# Designing a minibinder against a DUF4176 domain-containing protein

The target was a DUF4176 domain-containing protein from Eubacteriales.

Target sequence: MKSLIPAGSIVLLKNAVKRLMVIGVLQQKHSETANGIPAVYDYIGVPYPEGYIGADSAFLFNHEDIKDIVFTGFEDEEREGFLEILSTVYDSARETAEKEADETKEADETK

Starting binder sequence: SKAGLASALGNMTPKERRDARRFFRAAIPAARKMLRDAERAGSSPQRIRLIKRVLKLSQHNLRQA

Predicted complex (target, then binder):
């Protein structure tokens, strides 16, 4: 299971000067997808210290984009349970969606 | 990276919207199966509440896609 830092963490991304506060994990985003599956990003964050200041202030990024973890947010069993359950559900959803996308592609190729 | 800075709340293209709907349509029965399995296994009330929260989150995301 992928270990992610908690919401509430403050990070600095590579090649950035503005810190972000993590406000969510395992976020889907529209993307150029393979097999009709939306990209899943490890985190969604907002600028620190401003917080949420509008729709354009939220950014998606992955753990490998992080240069420095300035502050690690609150960790407890509830957080770990949520992450485990969400990851499990999303892995199953990805598998099902990949199967459906493949079936659509095969049908189009037959026609 | 600049790819990591893409707006999370931008409008989806029709293809992206269709892909998101397919994903969350699959997430709902996966969460329901996990809930049934947890209830059958006598899982803790805390675990059952978290599975229900993930189910509700999936339903919300489908409505938004």

All structures and mutation effects described here were computed, and none was measured in an experiment.

## The binder's N-terminal loop and the start of helix 1

The first step changed E to P at position 16, early in the binder's helix 1, and the variant scored far below the starting design. The glutamate had only grazed the target's H30 and S31, yet with proline the binder could not be placed reliably. Proline restricts the backbone and cannot reach outward, either of which may have mattered. The mutation was dropped.

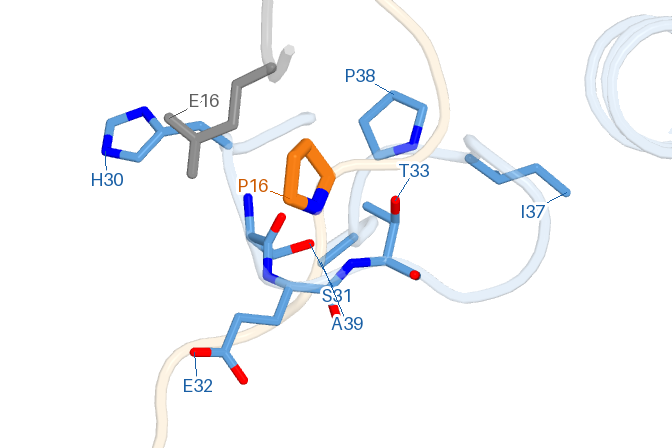
E to P at position 16, overlaid on the earlier pose near target H30, S31 and T33, with the old side chain gray, the new one orange and target residues blue. Throughout, dashed lines are the polar contacts of just the one model drawn; the text counts only contacts that most of the models share.

Changing L to F at position 9, in the binder's N-terminal loop, left the prediction about level. The leucine had rested on target A55, whereas the phenylalanine found no consistent partner, and binder F23 lost its contact with target Q28. Neither contact seemed essential, and the starting design was retained.

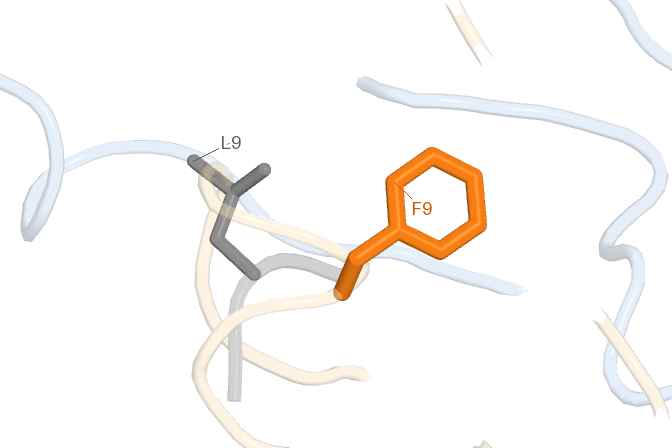
L to F at position 9, with the old binder overlaid on the new pose and no target residue near enough to draw.

In the same loop, L to Y at position 5 came out ahead of the starting design in the prediction. The leucine had packed against target F59, while the tyrosine only brushed L60. An aromatic ring could suit this hydrophobic target strand, but the contacts did not explain the gain. The Y5 variant became the best design so far.

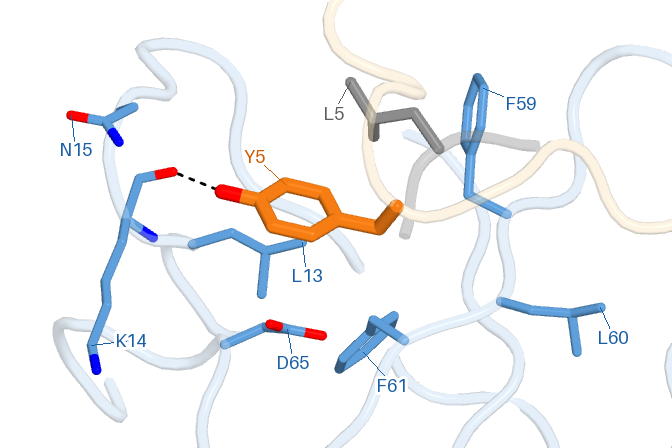
L to Y at position 5, beside target F59, L60 and F61.

## The face of the target helix from E78 to V89

The next step replaced L with D at position 50, in the binder's helix 2, and scored below the best design so far. The leucine had lain over target G81 and I85, but the aspartate touched F82 instead. Glycine leaves a hollow on a helix surface, and a short, charged side chain was probably a poor cover for this nonpolar spot. The leucine stayed.

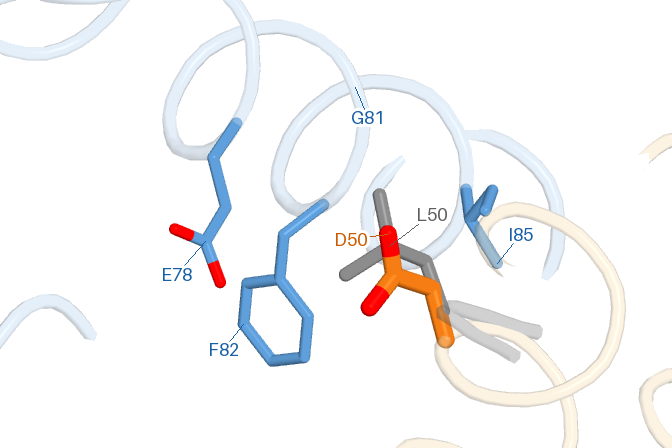
L to D at position 50, facing target G81, F82 and I85.

L to V at position 50 came out far behind in the prediction and was discarded. The valine kept target I85 and reached F82, but left G81. New contacts from binder M12 to target S31 and from binder R47 to target I85 did not compensate. Hydrophobicity alone was evidently insufficient, perhaps because valine is shorter and less suited to a helix.

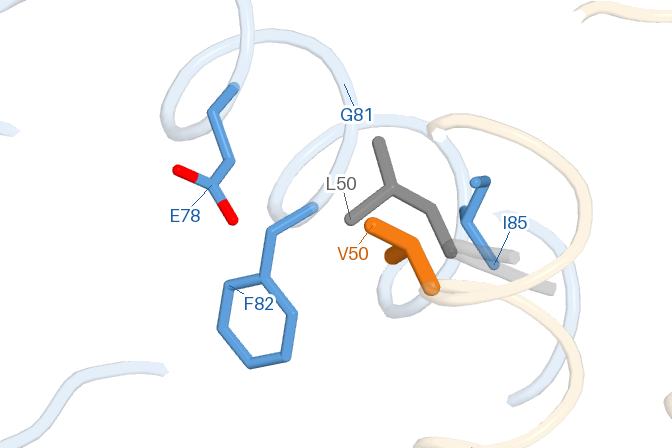
L to V at position 50, near target G81, F82 and I85.

In helix 1, the mutation of A to G at position 31 scored below the best design so far. The alanine's methyl group had packed against target V89, which glycine scarcely touched, although binder R47 gained a contact with target I85. Removing the methyl probably cost both packing and helix stability, and the alanine was kept.

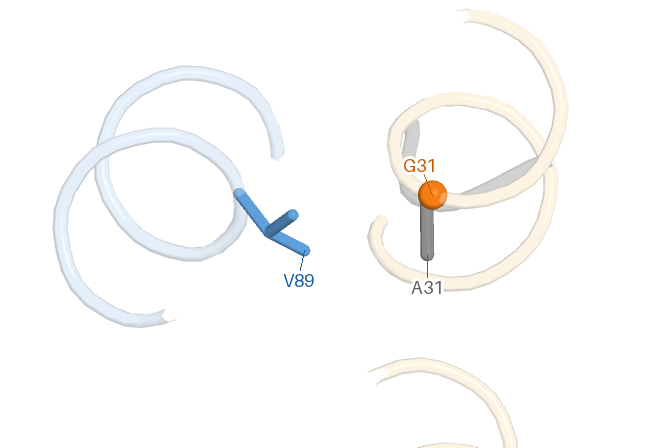
A to G at position 31, opposite target V89.

With L to M at position 50, the design fell far behind in the prediction. The methionine retained target G81 and I85 and extended to E78 and F82, while binder R22 lost a salt bridge to target E100. Touching more of the target was therefore no guarantee of a better design. Together, the substitutions here suggested a need for leucine's particular shape, and it remained in place.

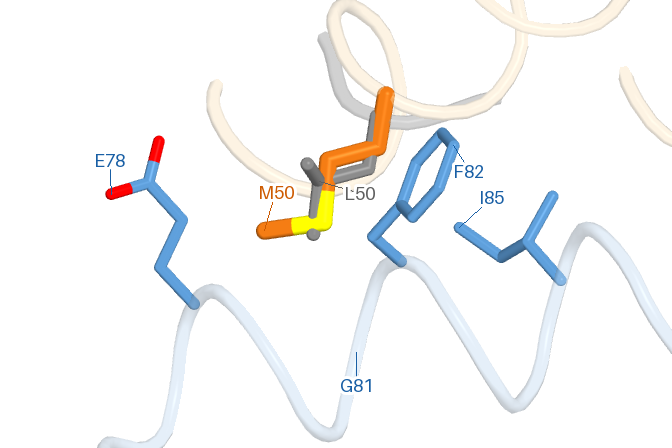
L to M at position 50, among target E78, G81, F82 and I85.

## Along the two binder helices

Replacing E with H at position 16 scored about the same as the best design so far. The glutamate in that design packed on target S31. The histidine contacted H30, S31 and T33 and hydrogen-bonded to the S31 backbone, and the binder's loop gained contacts with target K29, D56 and F59. The site apparently accepted another sizeable polar residue, but with no advantage the mutation was not adopted.

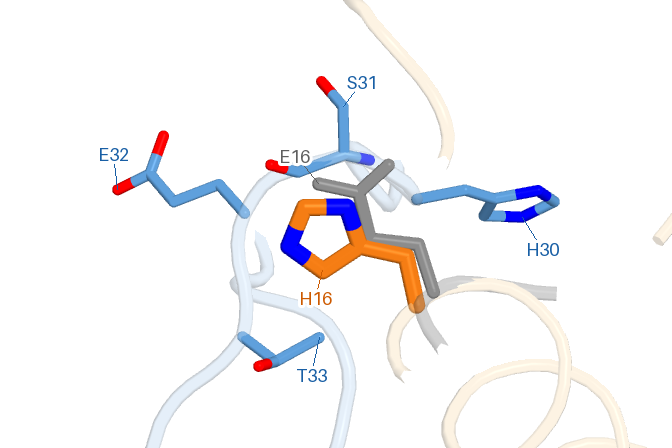
E to H at position 16, against the target loop from H30 to T33.

In helix 2, L to F at position 57 scored far below the best design so far. The leucine had made only glancing contact with target F82, L86 and Y90. The phenylalanine pressed on L86, and binder R22 lost its hydrogen bond to the backbone of target G36. The rigid ring may have been too bulky to fit without disturbing the binder, and it was rejected.

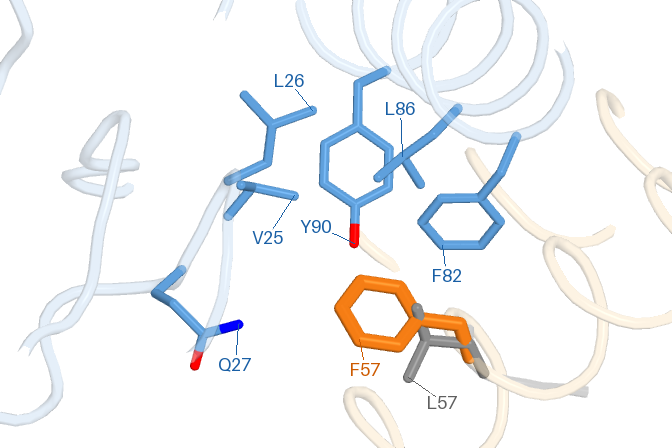
L to F at position 57, near target F82, L86 and Y90.

The smaller substitution, L to V at position 57, came out behind in the prediction. Of the leucine's target neighbors, only Y90 remained in faint contact, though binder Y5 settled onto target F59. With larger and smaller residues both faring worse, the site seemed to favor a side chain of about leucine's size. L57 was retained.

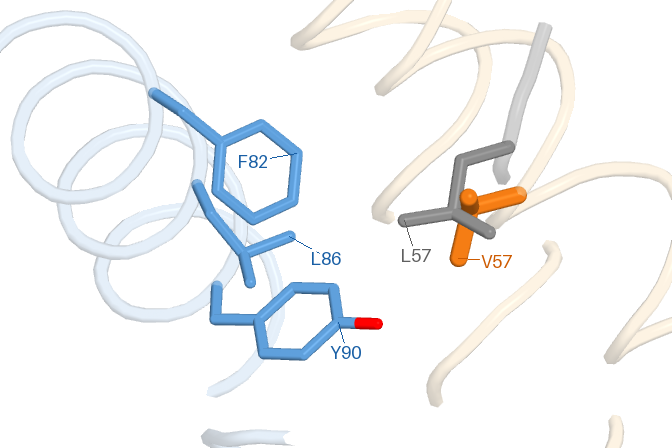
L to V at position 57, with target F82, L86 and Y90.

The following step changed P to R at position 29, within helix 1, and scored above the best design so far. The proline had no persistent target contact, whereas the arginine formed a salt bridge with target E100. Binder F23 also gained target I37 and binder A27 gained target Y90, while binder R22 lost its bond to the target G36 backbone. The benefit could have come from the charge pair, from removing a helix-distorting proline, or from both. R29 was carried forward with Y5.

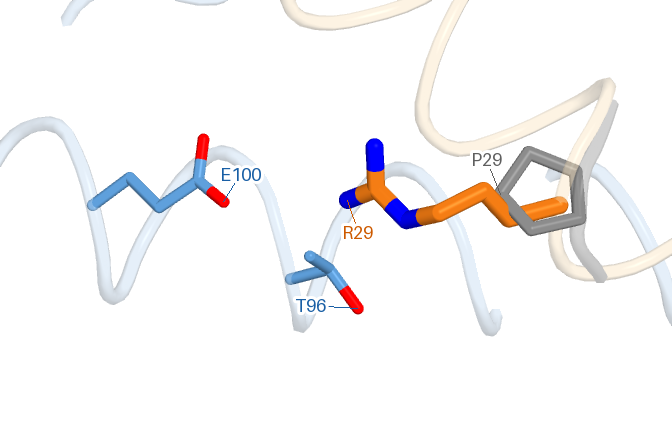
P to R at position 29, beside target T96 and E100.

## The target's strands and the loop around H30

L to A at position 9 made little difference to the prediction. The leucine had lain against target H30 in this design, and the alanine sat by A55 and D56. Binder Y5 picked up target L13 and F61, and the backbone hydrogen bond with target L60 passed from binder G4 to A6. Since both phenylalanine and alanine were tolerated, position 9 appeared to contribute little that was specific. The mutation was not kept.

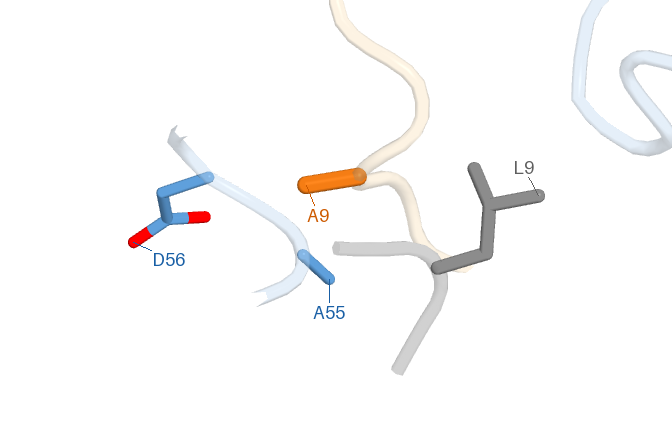
L to A at position 9, near target A55 and D56, with the old binder overlaid on the new pose.

A to V at position 6 also scored level with the best design so far. The alanine had packed on target A58 and L60 and paired its backbone with A58. The valine packed on Y41 and L60 and took over the L60 backbone bond from binder G4, while binder A8 paired with target A58. The loop seemed able to slide along the target while preserving backbone pairing. The alanine stayed.

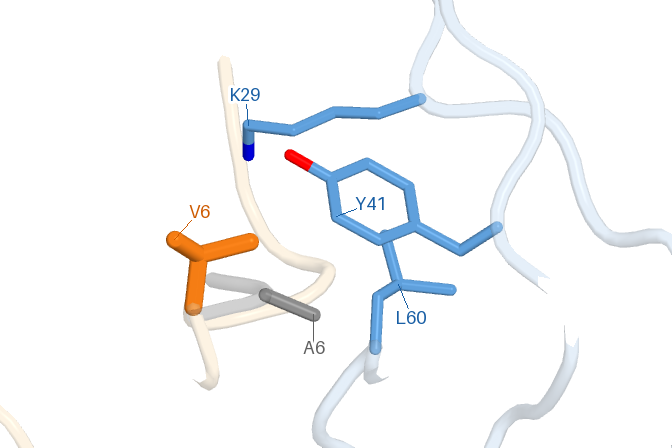
A to V at position 6, near target K29, Y41 and L60, with the old binder overlaid on the new pose.

Changing E to T at position 16 put the design far behind in the prediction. The glutamate's contact with target S31 gave way to slight contact with I37 and P38, and the binder shifted. Binder F24 gained target V40, but binder G4, M12 and D19 lost target L60, H30 and G36, respectively. Like proline, threonine is compact and a poor helix former, so it may have failed to position this end of the helix as glutamate and histidine did. It was discarded.

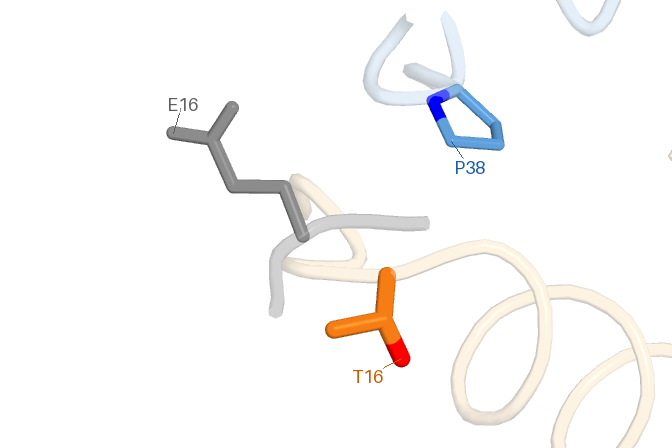
E to T at position 16, near target P38, with the old binder overlaid on the new pose.

## Helix 2 and the N-terminal loop

Near the end of helix 2, N to K at position 61 came out ahead in the prediction. The asparagine had grazed target Q28 and Y90, and the lysine just as lightly touched Q27 and Q28. The new contacts appeared far away, where binder S1 hydrogen-bonded to target D65 and binder K2 packed and bonded against target Y41. Lysine favors helices and might complement this acidic target, but its own contacts did not account for the gain. K61 joined Y5 and R29 in the best design so far.

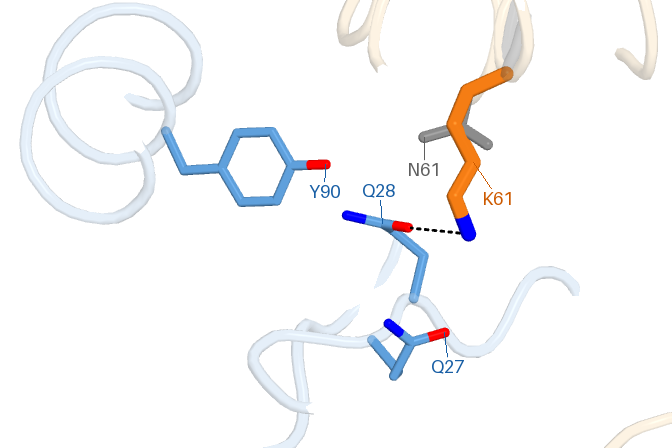
N to K at position 61, near target Q27, Q28 and Y90.

The mutation of I to D at position 51 scored about even with that design. The isoleucine had packed on target I85, which the aspartate hardly reached. Binder R47 moved onto I85 and binder F24 onto target Y90, while binder M34 lost target V89 and binder R22 lost its bond to target G36. Position 51 appeared more forgiving than position 50, possibly because R47 could cover the same surface. The mutation was set aside.

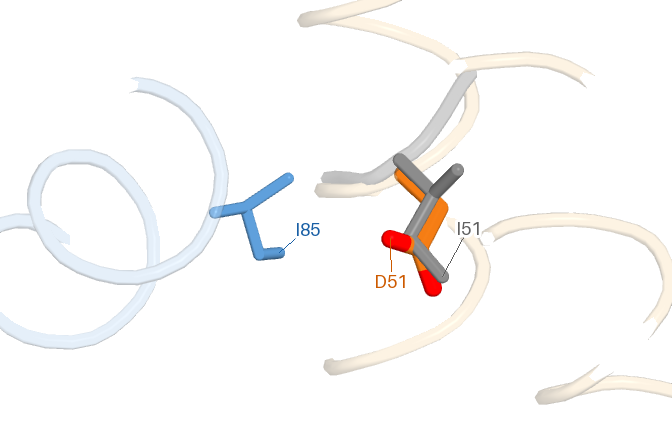
I to D at position 51, next to target I85.

L to I at position 57 neither gained nor lost ground in the prediction. Both side chains packed on target F82. Isoleucine matches leucine in volume, which supported the inference that size mattered here. The leucine was kept.

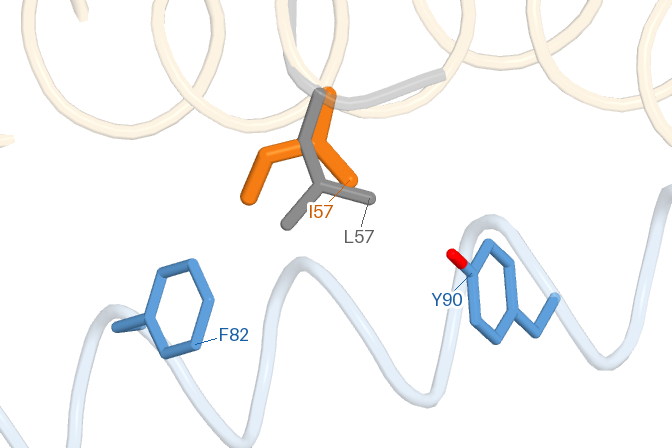
L to I at position 57, beside target F82 and Y90.

In the binder's loop, A to S at position 8 scored on a par with the best design so far. The alanine had no lasting target contact, while the serine made a backbone hydrogen bond to target H30. A bond in a flexible loop may simply replace one to water, and the mutation was not adopted.

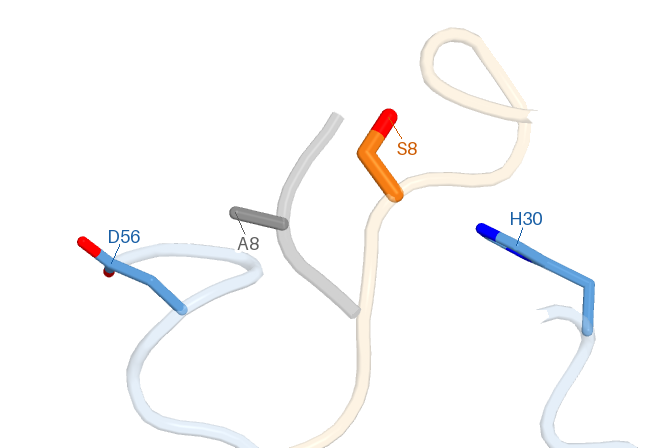
A to S at position 8, near target H30 and D56.

A to I at position 6 left the prediction essentially unchanged. The isoleucine kept the packing on target A58 and L60 and added I44, but the backbone bond to A58 disappeared, as did the hydrogen bond from binder S7 to target S31. As with valine, extra bulk seemed to rearrange the loop without improving it, so A6 remained.

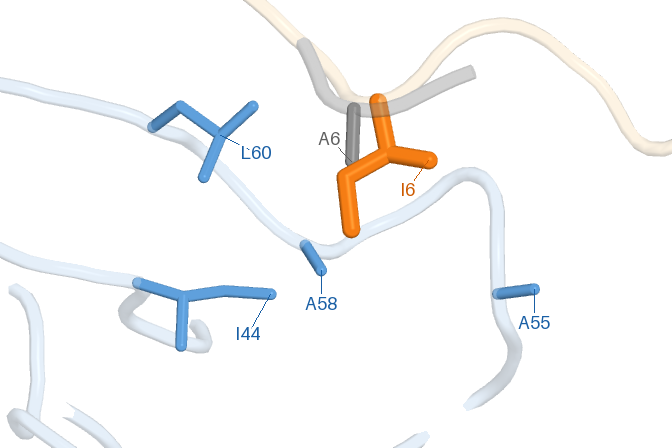
A to I at position 6, among target I44, A58 and L60.

## The resulting design and what the target favors

The best design overall carried L to Y at position 5, P to R at position 29 and N to K at position 61. It scored far above the starting design, with a confidently predicted interface.

Final binder sequence: SKAGYASALGNMTPKERRDARRFFRAAIRAARKMLRDAERAGSSPQRIRLIKRVLKLSQHKLRQA

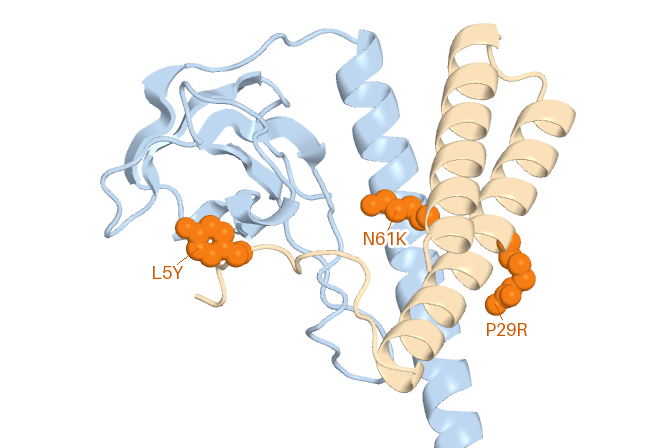
The final complex, with the target pale blue, the binder pale orange and the side chains that differ from the start as orange spheres.

The predictions favored closely fitted nonpolar residues along the target's long helix. These were leucine at binder position 50 over target G81 and I85, alanine at 31 against V89, and leucine or isoleucine at 57 beside F82. Binder M34 and V54 also covered this surface, and F23 lay between the target helix and the loop around P38, though these residues were never varied.

Around that core, the predictions favored arginine at binder position 29 opposite target E100, and glutamate or histidine at 16 beside target H30 and S31. Tyrosine at 5, which finally rested on target S57 and F59, and lysine at 61 were preferred for less certain reasons. The binder's loop paired its backbone with target A58 and L60, and positions 6, 8 and 9 tolerated the substitutions tried, as did 51 in helix 2.

The predictions argued against proline or threonine at 16, proline at 29, glycine at 31, aspartate, valine or methionine at 50, and phenylalanine or valine at 57. Additional contacts alone were a poor guide to predicted binding, which appeared to depend more on side chains that fitted their sites and supported the binder's helices.